Antibody Fv designs against a bacterial toxin

The target is a bacterial toxin: MADYKFTEKAERDLEDIIDYTFQQWGATQTHTYLDGLEARGQLLADNPDLGTKRENLSEELLSFPYESHILYYMRQPHGITIVRVLHQSMDPVKHL

The starting Fv, with heavy chain (HC) and light chain (LC) each numbered sequentially: VH: QVQLEQSGAEVKKPGSSVKVSCKASGPTSRFDSISWVRQAPGQGLEWMGRIYPNPGVANYAQKFQGRVTFTADKSTATSYMELRSLKSEDTAVYYCARIPMNISLRKMDVWGLGTTVTVSS VL: DIVMTQSPLSLPVIPGEPASISCRSSQSLLDSDGYNLLDWYLQKPGQSPQLLIYLASNRASGVPDRFSGSGSGTDFTLTISRVEAEDVGVYYCLQSFQTSAPTFGGGTKLEIK

Here is the predicted structure of the unmutated complex.
């Protein structure tokens, strides 16, 4: 099984998302979001080509939707590294 | 290596409560979760629930719903399990186990040594 | 809740011989992404449980290659190709298909004859 990692920026993105989700919708929705992220991370680690190539943003960058967000990631020898988790409405050019 | 250090053995009377701690050390992720599993003497393993310490959200097995509360203190990397209204059948060893966010679905890859809780009159 | 049924309940073996432990679930553990959400744990005498196999067939770090997991859906098998004295203990399967209601099997005690 391949694995996935988060960069420091991606971890900050995720903390902001978790805090917002908890404040807006409470504990059950937050737990569900985290469970689903766990499953999505593993799927992309094992199947990196499921993502959309984002060569216009950065060489070797891939993206995949999850809930109202987009996971931006790169291949690694051991799996993938998630570099950002941005809301689907955010301009990736401004925020990567 | 990640290690989970649990609080010491406890002897409790029926009707009281117990709070068991689980402190994580070593290379952890802030998105790791903690499961609680118990084992009565001579019995099998029983899943109690899971907490994401960040932001402190938990799910509980239906059997324990309303009697158990999981909490976490991120500043000390310590998770807690409190079981209320203790009965003699709650006598067990209580384990905490880490589920890493960055590897494989829901596997409990690191376990504490267990905390023995004895409920007797 | 998903019921997990292990067999046999007790398995005496001679060191050096193979052993096989069965785990059956009351419903399929195969998720929509193609993962079988079934893990195997070993609890050696006087110790905490330790992870052996995750997602039906993947060995955890440090687990010898004499341990293998197989199966899909509702029927799963843990195989030890050559039992060693250190393998004694109780083996548990766990389903995590239901994230709010994971359940363990009843355990299989492996003993040296």
């Amino acid at each position: 099984m391949a694995d996935y990692k988060f960069t420091e920026k991606a971890e900050r993105d995720l903390e902001d998302i978790i805090d917002y989700t908890f404040q807006q919708w409470g504990a059950t929705q937050t737990h569900t979001y985290l469970d689903g992220l766990e499953a999505r991370g593993q799927l992309l680690a094992d199947n990196p080509d499921l993502g959309t190539k984002r060569e216009n943003l950065s060489e070797e960058l891939l993206s995949f939707p999850y809930e109202s967000h987009i996971l931006y990631y790169m291949r690694q020898p051991h799996g993938i590294t998630i570099v950002r988790v941005l809301h689907q409405s955010m301009d990736p050019v401004k925020h990567l | 290596q990640v290690q989970l250090e649990q609080s010491g053995a406890e002897v409790k009377k029926p009707g009281s409560s117990v709070k068991v701690s689980c402190k994580a050390s070593g290379p952890t992720s802030r998105f790791d979760s903690i499961s609680w599993v118990r084992q009565a003497p001579g019995q099998g393993l029983e899943w109690m629930g899971r907490i994401y310490p960040n932001p402190g959200v938990a799910n509980y097995a239906q059997k324990f719903q309303g009697r158990v509360t999981f909490t976490a203190d991120k500043s000390t990397a310590t998770s807690y399990m409190e079981l209320r209204s203790l009965k003699s059948e709650d006598t067990a060893v209580y384990y905490c186990a880490r589920i890493p966010m960055n590897i494989s679905l829901r596997k409990m890859d690191v376990w504490g040594l267990g905390t023995t809780v004895t409920v007797s009159s | 809740d998903i019921v997990m049924t292990q067999s046999p309940l007790s398995l005496p073996v001679i060191p050096g011989e193979p052993a096989s432990i069965s785990c059956r679930s009351s419903q399929s553990l195969l998720d929509s992404d193609g993962y079988n959400l079934l893990d195997w744990y070993l609890q050696k005498p006087g110790q905490s449980p330790q992870l052996l196999i995750y997602l039906a067939s993947n060995r955890a770090s440090g687990v010898p290659d004499r341990f293998s997991g197989s199966g899909s859906g509702t029927d799963f098998t843990l195989t030890i190709s050559r039992v060693e004295a250190e393998d004694v203990g109780v083996y548990y399967c766990l389903q995590s298909f239901q994230t709010s209601a994971p359940t363990f099997g009843g355990g299989t005690k492996l003993e040296i004859k």

None of these antibodies was made or assayed; all structures and binding effects are computed predictions.

Design 1. HC Arg50→Lys + Met101→Arg + Leu105→Val is predicted to bind far worse than the starting Fv, which remains the working design. No reliable complex emerges, so only the old contacts offer clues. HC Arg50 forms salt bridges with toxin Asp35 and Glu38, while in CDR-H3, HC Met101 lies against toxin Leu34 and Glu38 and HC Leu105 against Glu38 and Ala39. A charge beside the toxin's nonpolar Leu34 may be costly.

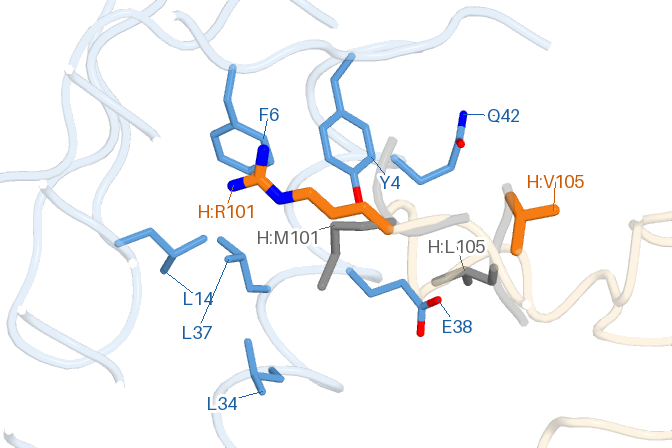
HC Met101→Arg + Leu105→Val overlaid on the earlier pose near toxin Leu34 and Glu38, with old side chains gray, new ones orange and toxin residues blue. Each close-up shows one of several predicted models, with close polar atoms joined by dashes; the text goes by what most predictions agree on, which may be fewer bonds.

Design 2. For HC Val57→Leu + Ala58→Asn + Ile99→Phe, the predicted effect is strongly negative. HC Val57, in CDR-H2, nestles among toxin Phe22, Ala27, Thr30 and His31, whereas the other two positions only graze the target. Leucine's shape may not suit that site, but the placement is too uncertain to tell.

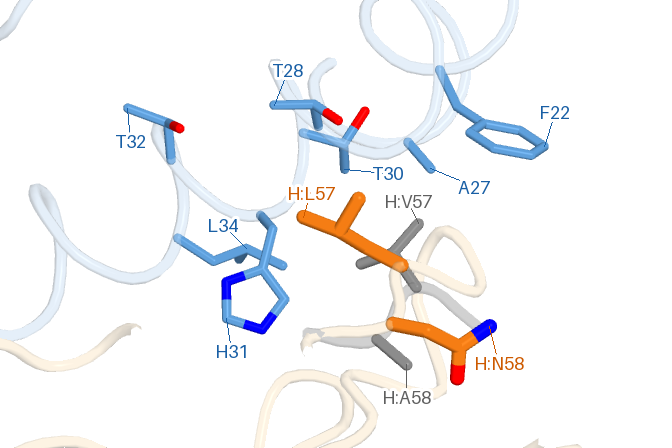
HC Val57→Leu + Ala58→Asn overlaid on the earlier pose beside toxin Phe22, Ala27 and His31.

Design 3. HC Arg30→Phe + Phe31→Tyr + LC Asp33→Tyr is computed to be highly unfavorable, and its binding mode is unresolved. The edits remove the salt bridges from HC Arg30 in CDR-H1 to toxin Glu11 and Glu15, and add a hydroxyl where HC Phe31 meets toxin Leu14 and Ile18. Either could hurt, as could the new ring at LC 33 beside toxin Leu43.

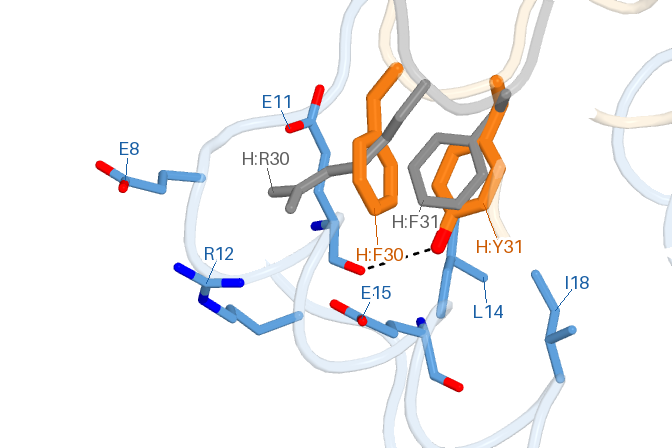
HC Arg30→Phe + Phe31→Tyr with toxin Glu11, Leu14, Glu15 and Ile18.

Design 4. With HC Pro55→Ser + Ile103→Gln + Ser104→Arg, predicted binding is much worse. HC Pro55 rests on toxin Ile18, Phe22 and Thr30, a largely nonpolar surface that serine would probably cover poorly. The other two positions make only glancing contact, and there is no dependable model of their replacements.

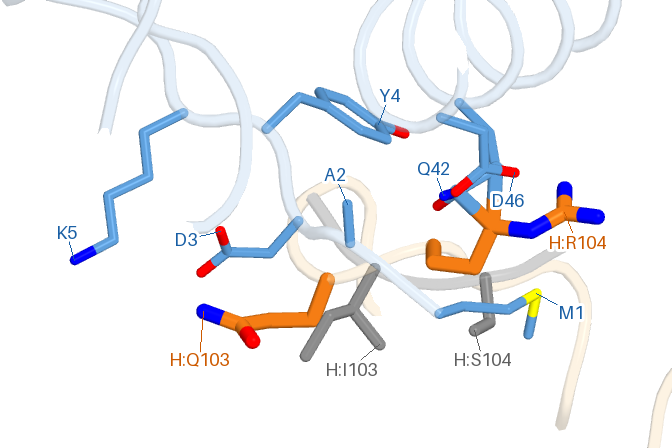
HC Ile103→Gln + Ser104→Arg near toxin Asp3, Tyr4 and Gln42.

Design 5. HC Asn102→Asp + Ser104→Asn + LC Tyr35→Asp is predicted to be severely damaging. LC Tyr35, in CDR-L1, covers toxin Met1, Gln42 and Leu43 and hydrogen-bonds to Asp46, while HC Asn102 pairs backbone to backbone with toxin Tyr4. The variant cannot be placed reliably, but losing the ring and adding acids near an already acidic surface are plausible causes.

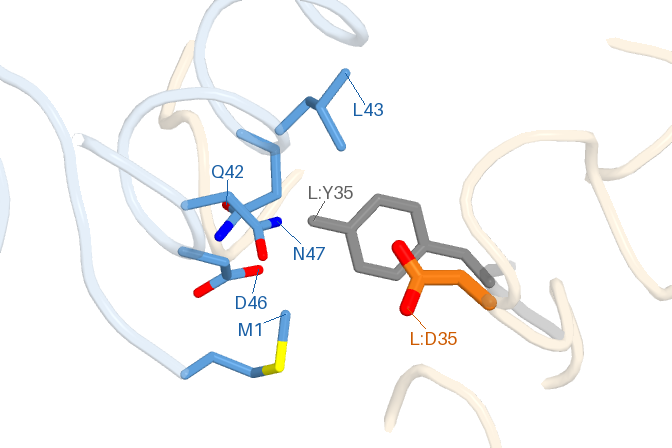
LC Tyr35→Asp overlaid on the earlier pose among toxin Met1, Gln42, Leu43 and Asp46.

Design 6. HC Met101→Phe + Asn102→Gly + LC Asp33→Phe is predicted to bind better and becomes the working design. HC Phe101 reaches a hydrophobic cluster of toxin Tyr4, Phe6, Leu14 and Leu37. HC Gly102 keeps the backbone pairing with Tyr4, and LC Phe33 adds toxin Ala39 to the Leu43 contact. The extra nonpolar burial probably outweighs a lost salt bridge between HC Arg106 and toxin Glu38, though no edit is isolated.

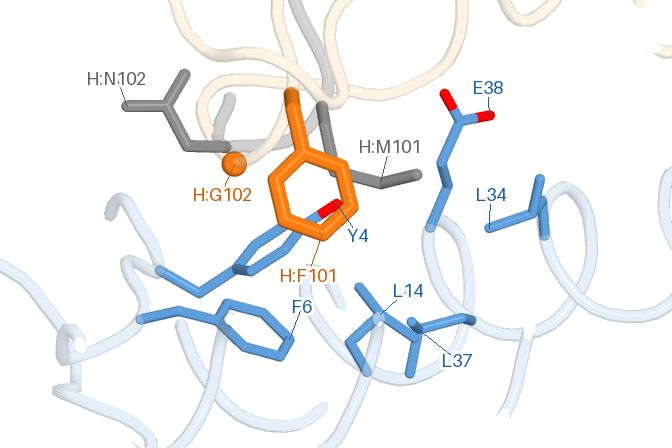
HC Met101→Phe + Asn102→Gly with toxin Tyr4, Phe6, Leu14 and Leu37.

Design 7. The predicted effect of HC Val57→Ile + Ile103→Ser + LC Phe97→Leu is strongly positive, and all three edits carry forward. HC Ile57 still meets toxin Phe22 and Ala27, and its backbone now hydrogen-bonds to His31. HC Ser103 only brushes the toxin, and LC 97 makes no lasting contact before or after. Elsewhere, the HC Gly102 backbone gains a bond to toxin Glu38, while HC Arg50 and Tyr52 lose theirs to it. These mixed shifts do not explain so large a gain.

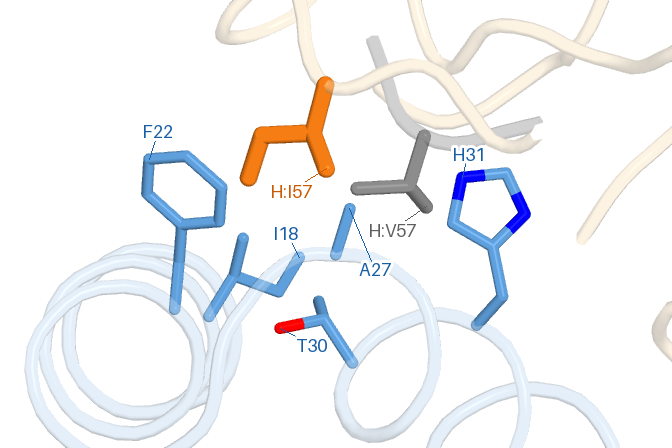
HC Val57→Ile beside toxin Phe22, Ala27, Thr30 and His31.

Design 8. HC Pro55→Phe + Pro100→Ala + LC Phe33→Leu is computed to be favorable, making this the working design. HC Phe55 extends the proline's contact with toxin Ile18 to Glu15, plausibly covering more of that helix. LC Leu33 meets toxin Ala39, Arg40 and Leu43 as phenylalanine did, so a ring seems unnecessary there. HC Ala100 stays peripheral, and LC Tyr35 gains a hydrogen bond to the toxin's Leu43 backbone.

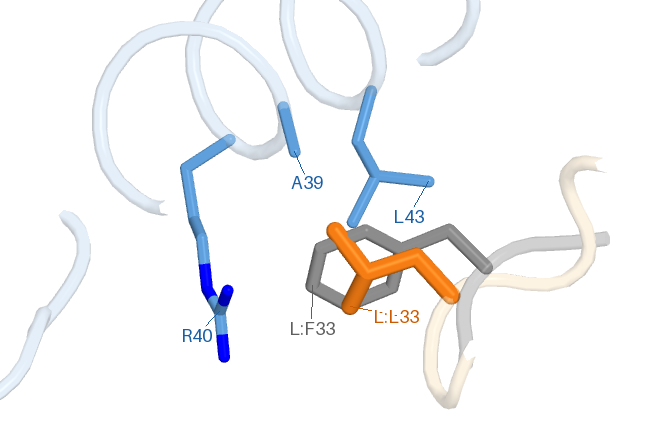
LC Phe33→Leu against toxin Ala39, Arg40 and Leu43.

Design 9. HC Arg50→Met + Ile57→Ala + Phe101→Tyr is predicted to bind far worse, so design 8 stays. HC Met50 still touches toxin His31 but cannot form the salt bridge to Asp35. HC Ala57 keeps only toxin Ala27, giving up Phe22, Thr30 and the bond to His31. HC Tyr101 retains the phenylalanine's contacts, leaving the first two edits as the more visible suspects.

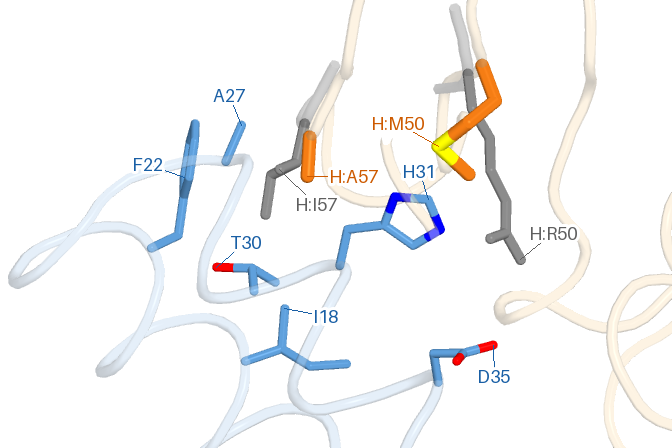
HC Arg50→Met + Ile57→Ala with toxin Phe22, Ala27, His31 and Asp35.

Design 10. For HC Phe31→Tyr + Ile57→Val + Phe101→Gln, the computed effect is highly unfavorable, with no trustworthy structure. Both HC phenylalanines lie against toxin Leu14, and both replacements bring polar groups toward it, which may be the problem. Valine at HC 57 was compatible with a defined complex earlier, so it is unlikely to be the whole cause.

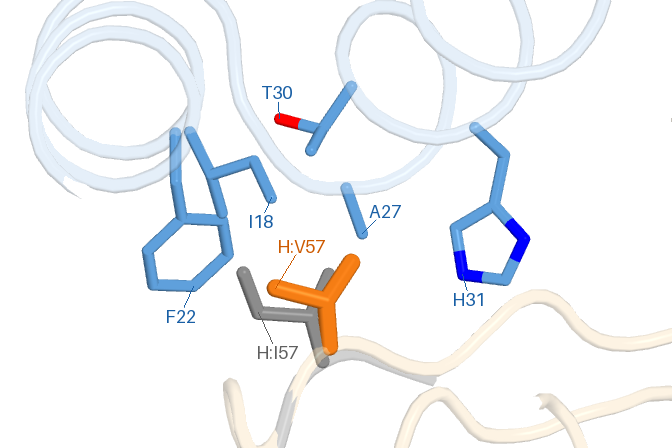
HC Ile57→Val overlaid on the earlier pose near toxin Phe22, Ala27 and Thr30.

Design 11. HC Arg50→His + Ile57→Gln + Ser103→Tyr has a large negative predicted effect. HC His50 trades the salt bridge with toxin Asp35 for a hydrogen bond to His31. HC Gln57 keeps toxin Phe22 and Thr30 but loses Ala27 and the backbone bond to His31, and HC Tyr103 makes little contact despite its size. The new hydrogen bond apparently cannot repay these losses.

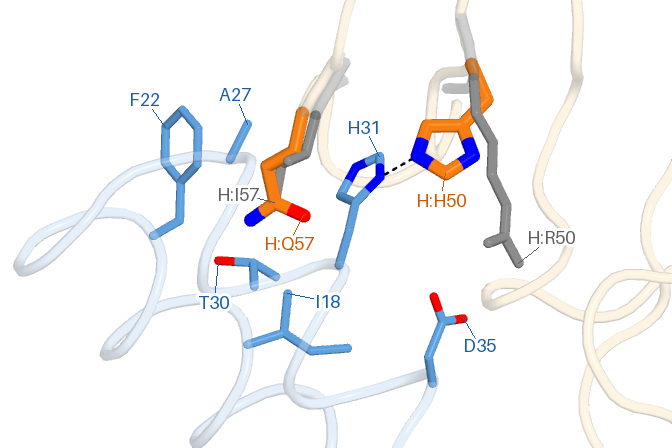
HC Arg50→His + Ile57→Gln with toxin Phe22, Thr30, His31 and Asp35.

Design 12. Predicted binding is much worse with HC Phe31→Leu + Tyr52→Arg + Gly102→Ser. HC Arg52 adds a salt bridge to toxin Asp35, and HC Ser102 adds contact with toxin Tyr4 and Phe6. However, HC Leu31 no longer reaches toxin Glu15 or Ile18, and neighboring HC Arg30 loses its salt bridge to Glu11. A loosened CDR-H1 may be responsible, or crowding from the larger residue at HC 102.

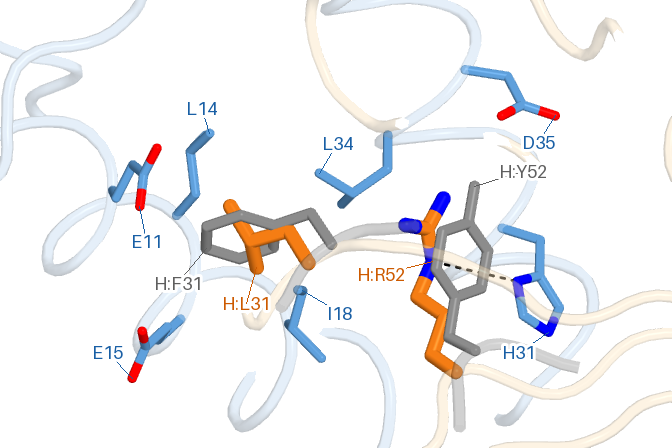
HC Phe31→Leu + Tyr52→Arg with toxin Leu14, Ile18, His31 and Asp35.

Design 13. HC Arg50→Gln + Gly102→Asp + LC Leu33→Lys is predicted to be very damaging and yields no convincing complex. Judging from the old contacts, each edit is electrostatically unpromising. HC 50 loses the charge that pairs with toxin Asp35, HC 102 brings an acid near toxin Glu38, and LC 33 brings a base near toxin Arg40.

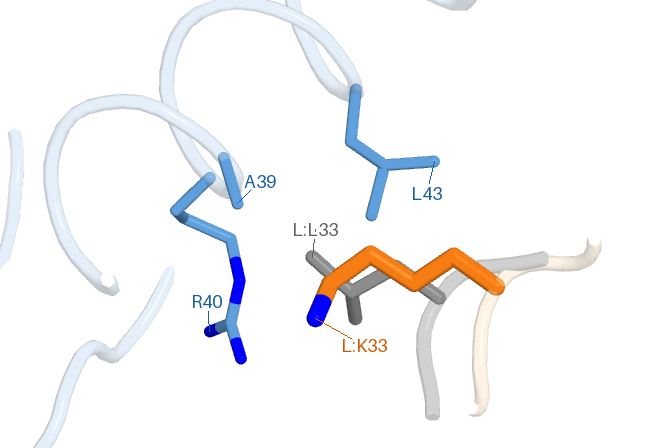
LC Leu33→Lys near toxin Ala39, Arg40 and Leu43.

Design 14. HC Arg50→Tyr + Tyr52→Glu + Asn59→Gln is computed to be strongly unfavorable. HC Tyr50 and Gln59 both gain hydrogen bonds to toxin His31, but HC Ile57 loses its own, and the HC 50 salt bridge to Asp35 disappears. HC Glu52 gives up contact with toxin Leu34. Replacing a positive charge and adding a negative one near the toxin's Asp35 probably costs more than the new bonds return.

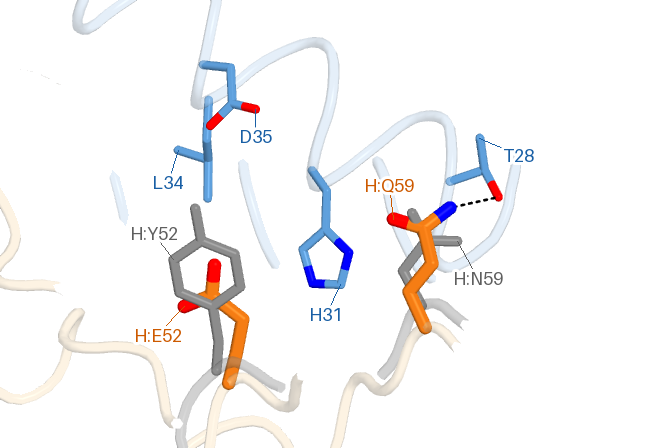
HC Tyr52→Glu + Asn59→Gln with toxin Thr28, His31, Leu34 and Asp35.

Design 15. The model predicts far worse binding for HC Arg30→Tyr + Ile51→Pro + Phe101→Tyr. HC Tyr30 offers a hydrogen bond to toxin Glu15 in place of salt bridges to Glu11 and Glu15. HC Tyr101 leaves toxin Leu14 and bonds to the Leu34 backbone. HC Pro51 may distort CDR-H2, since HC Arg50, Phe55 and Ile57 all lose contacts.

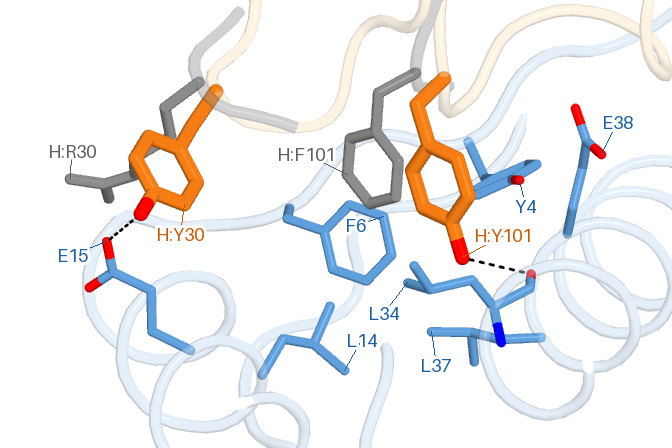
HC Arg30→Tyr + Phe101→Tyr with toxin Phe6, Leu14, Glu15 and Leu34.

Design 16. HC Phe101→Ile + Ser103→Gly + Leu105→Arg is predicted to bind much worse. HC Ile101 keeps toxin Phe6 but loses Leu14 and Glu38, suggesting that hydrophobicity without reach is insufficient. HC Arg105 lies against toxin Glu38 and Ala39 as leucine did, without forming a salt bridge, and HC Gly103 remains marginal.

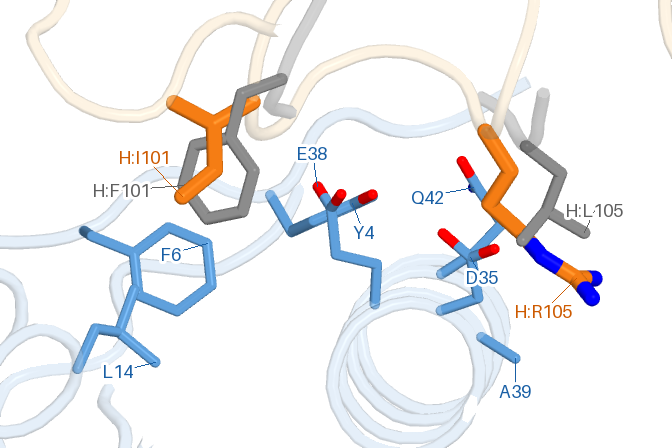
HC Phe101→Ile + Leu105→Arg with toxin Phe6, Leu14, Glu38 and Ala39.

Design 17. LC Leu33→Ile + Tyr35→Phe + Ser100→Ala is predicted to be tolerated, with essentially no change, and is not adopted. LC Ile33 preserves the leucine's contacts, and LC 100 still only skims toxin Thr28. LC Phe35 loses the hydrogen bonds to toxin Gln42, Leu43 and Asp46 but keeps the ring contacts and adds Ala39. The ring therefore seems to matter more than its hydroxyl.

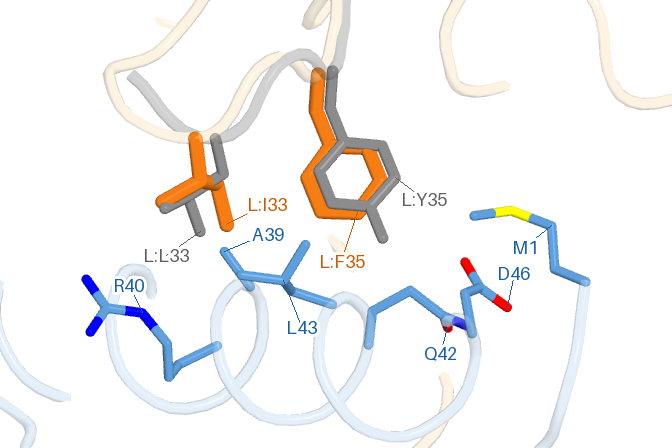
LC Leu33→Ile + Tyr35→Phe with toxin Met1, Ala39, Leu43 and Asp46.

The best overall is design 8, which is predicted to bind far better than the starting Fv and has a confidently modelled interface: VH: QVQLEQSGAEVKKPGSSVKVSCKASGPTSRFDSISWVRQAPGQGLEWMGRIYPNFGIANYAQKFQGRVTFTADKSTATSYMELRSLKSEDTAVYYCARIAFGSSLRKMDVWGLGTTVTVSS VL: DIVMTQSPLSLPVIPGEPASISCRSSQSLLDSLGYNLLDWYLQKPGQSPQLLIYLASNRASGVPDRFSGSGSGTDFTLTISRVEAEDVGVYYCLQSLQTSAPTFGGGTKLEIK

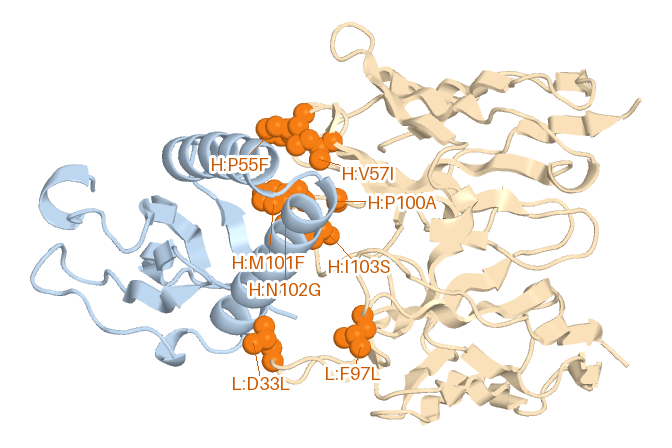
The final complex, with the toxin pale blue, the Fv pale orange and side chains that differ from the start as orange spheres.

Because edits always came in groups, preferences at single positions are inferences. The predictions favor nonpolar coverage of the toxin's hydrophobic patches: phenylalanine at HC 101 against Phe6 and Leu14, phenylalanine at HC 31 and HC 55 around Ile18, and isoleucine at HC 57 against Phe22 and Ala27. Around toxin Leu43, they favor leucine or isoleucine at LC 33 and an aromatic ring at LC 35. They also favor keeping HC Tyr52 and Leu105 along the helix spanning toxin His31 to Ala39, and glycine at HC 102, where the backbone makes the bond.

Positive charge is favored where it pairs with toxin acids: HC Arg30 with Glu11 and Glu15, and HC Arg50 and Arg106 with Asp35. Every design that replaces HC Arg30 or Arg50 is predicted to be far worse. The predictions also argue against smaller or more polar side chains at HC 31, 57 and 101, new acids near toxin Asp35, Glu38 or Asp46, and trading salt bridges or nonpolar contact for extra hydrogen bonds.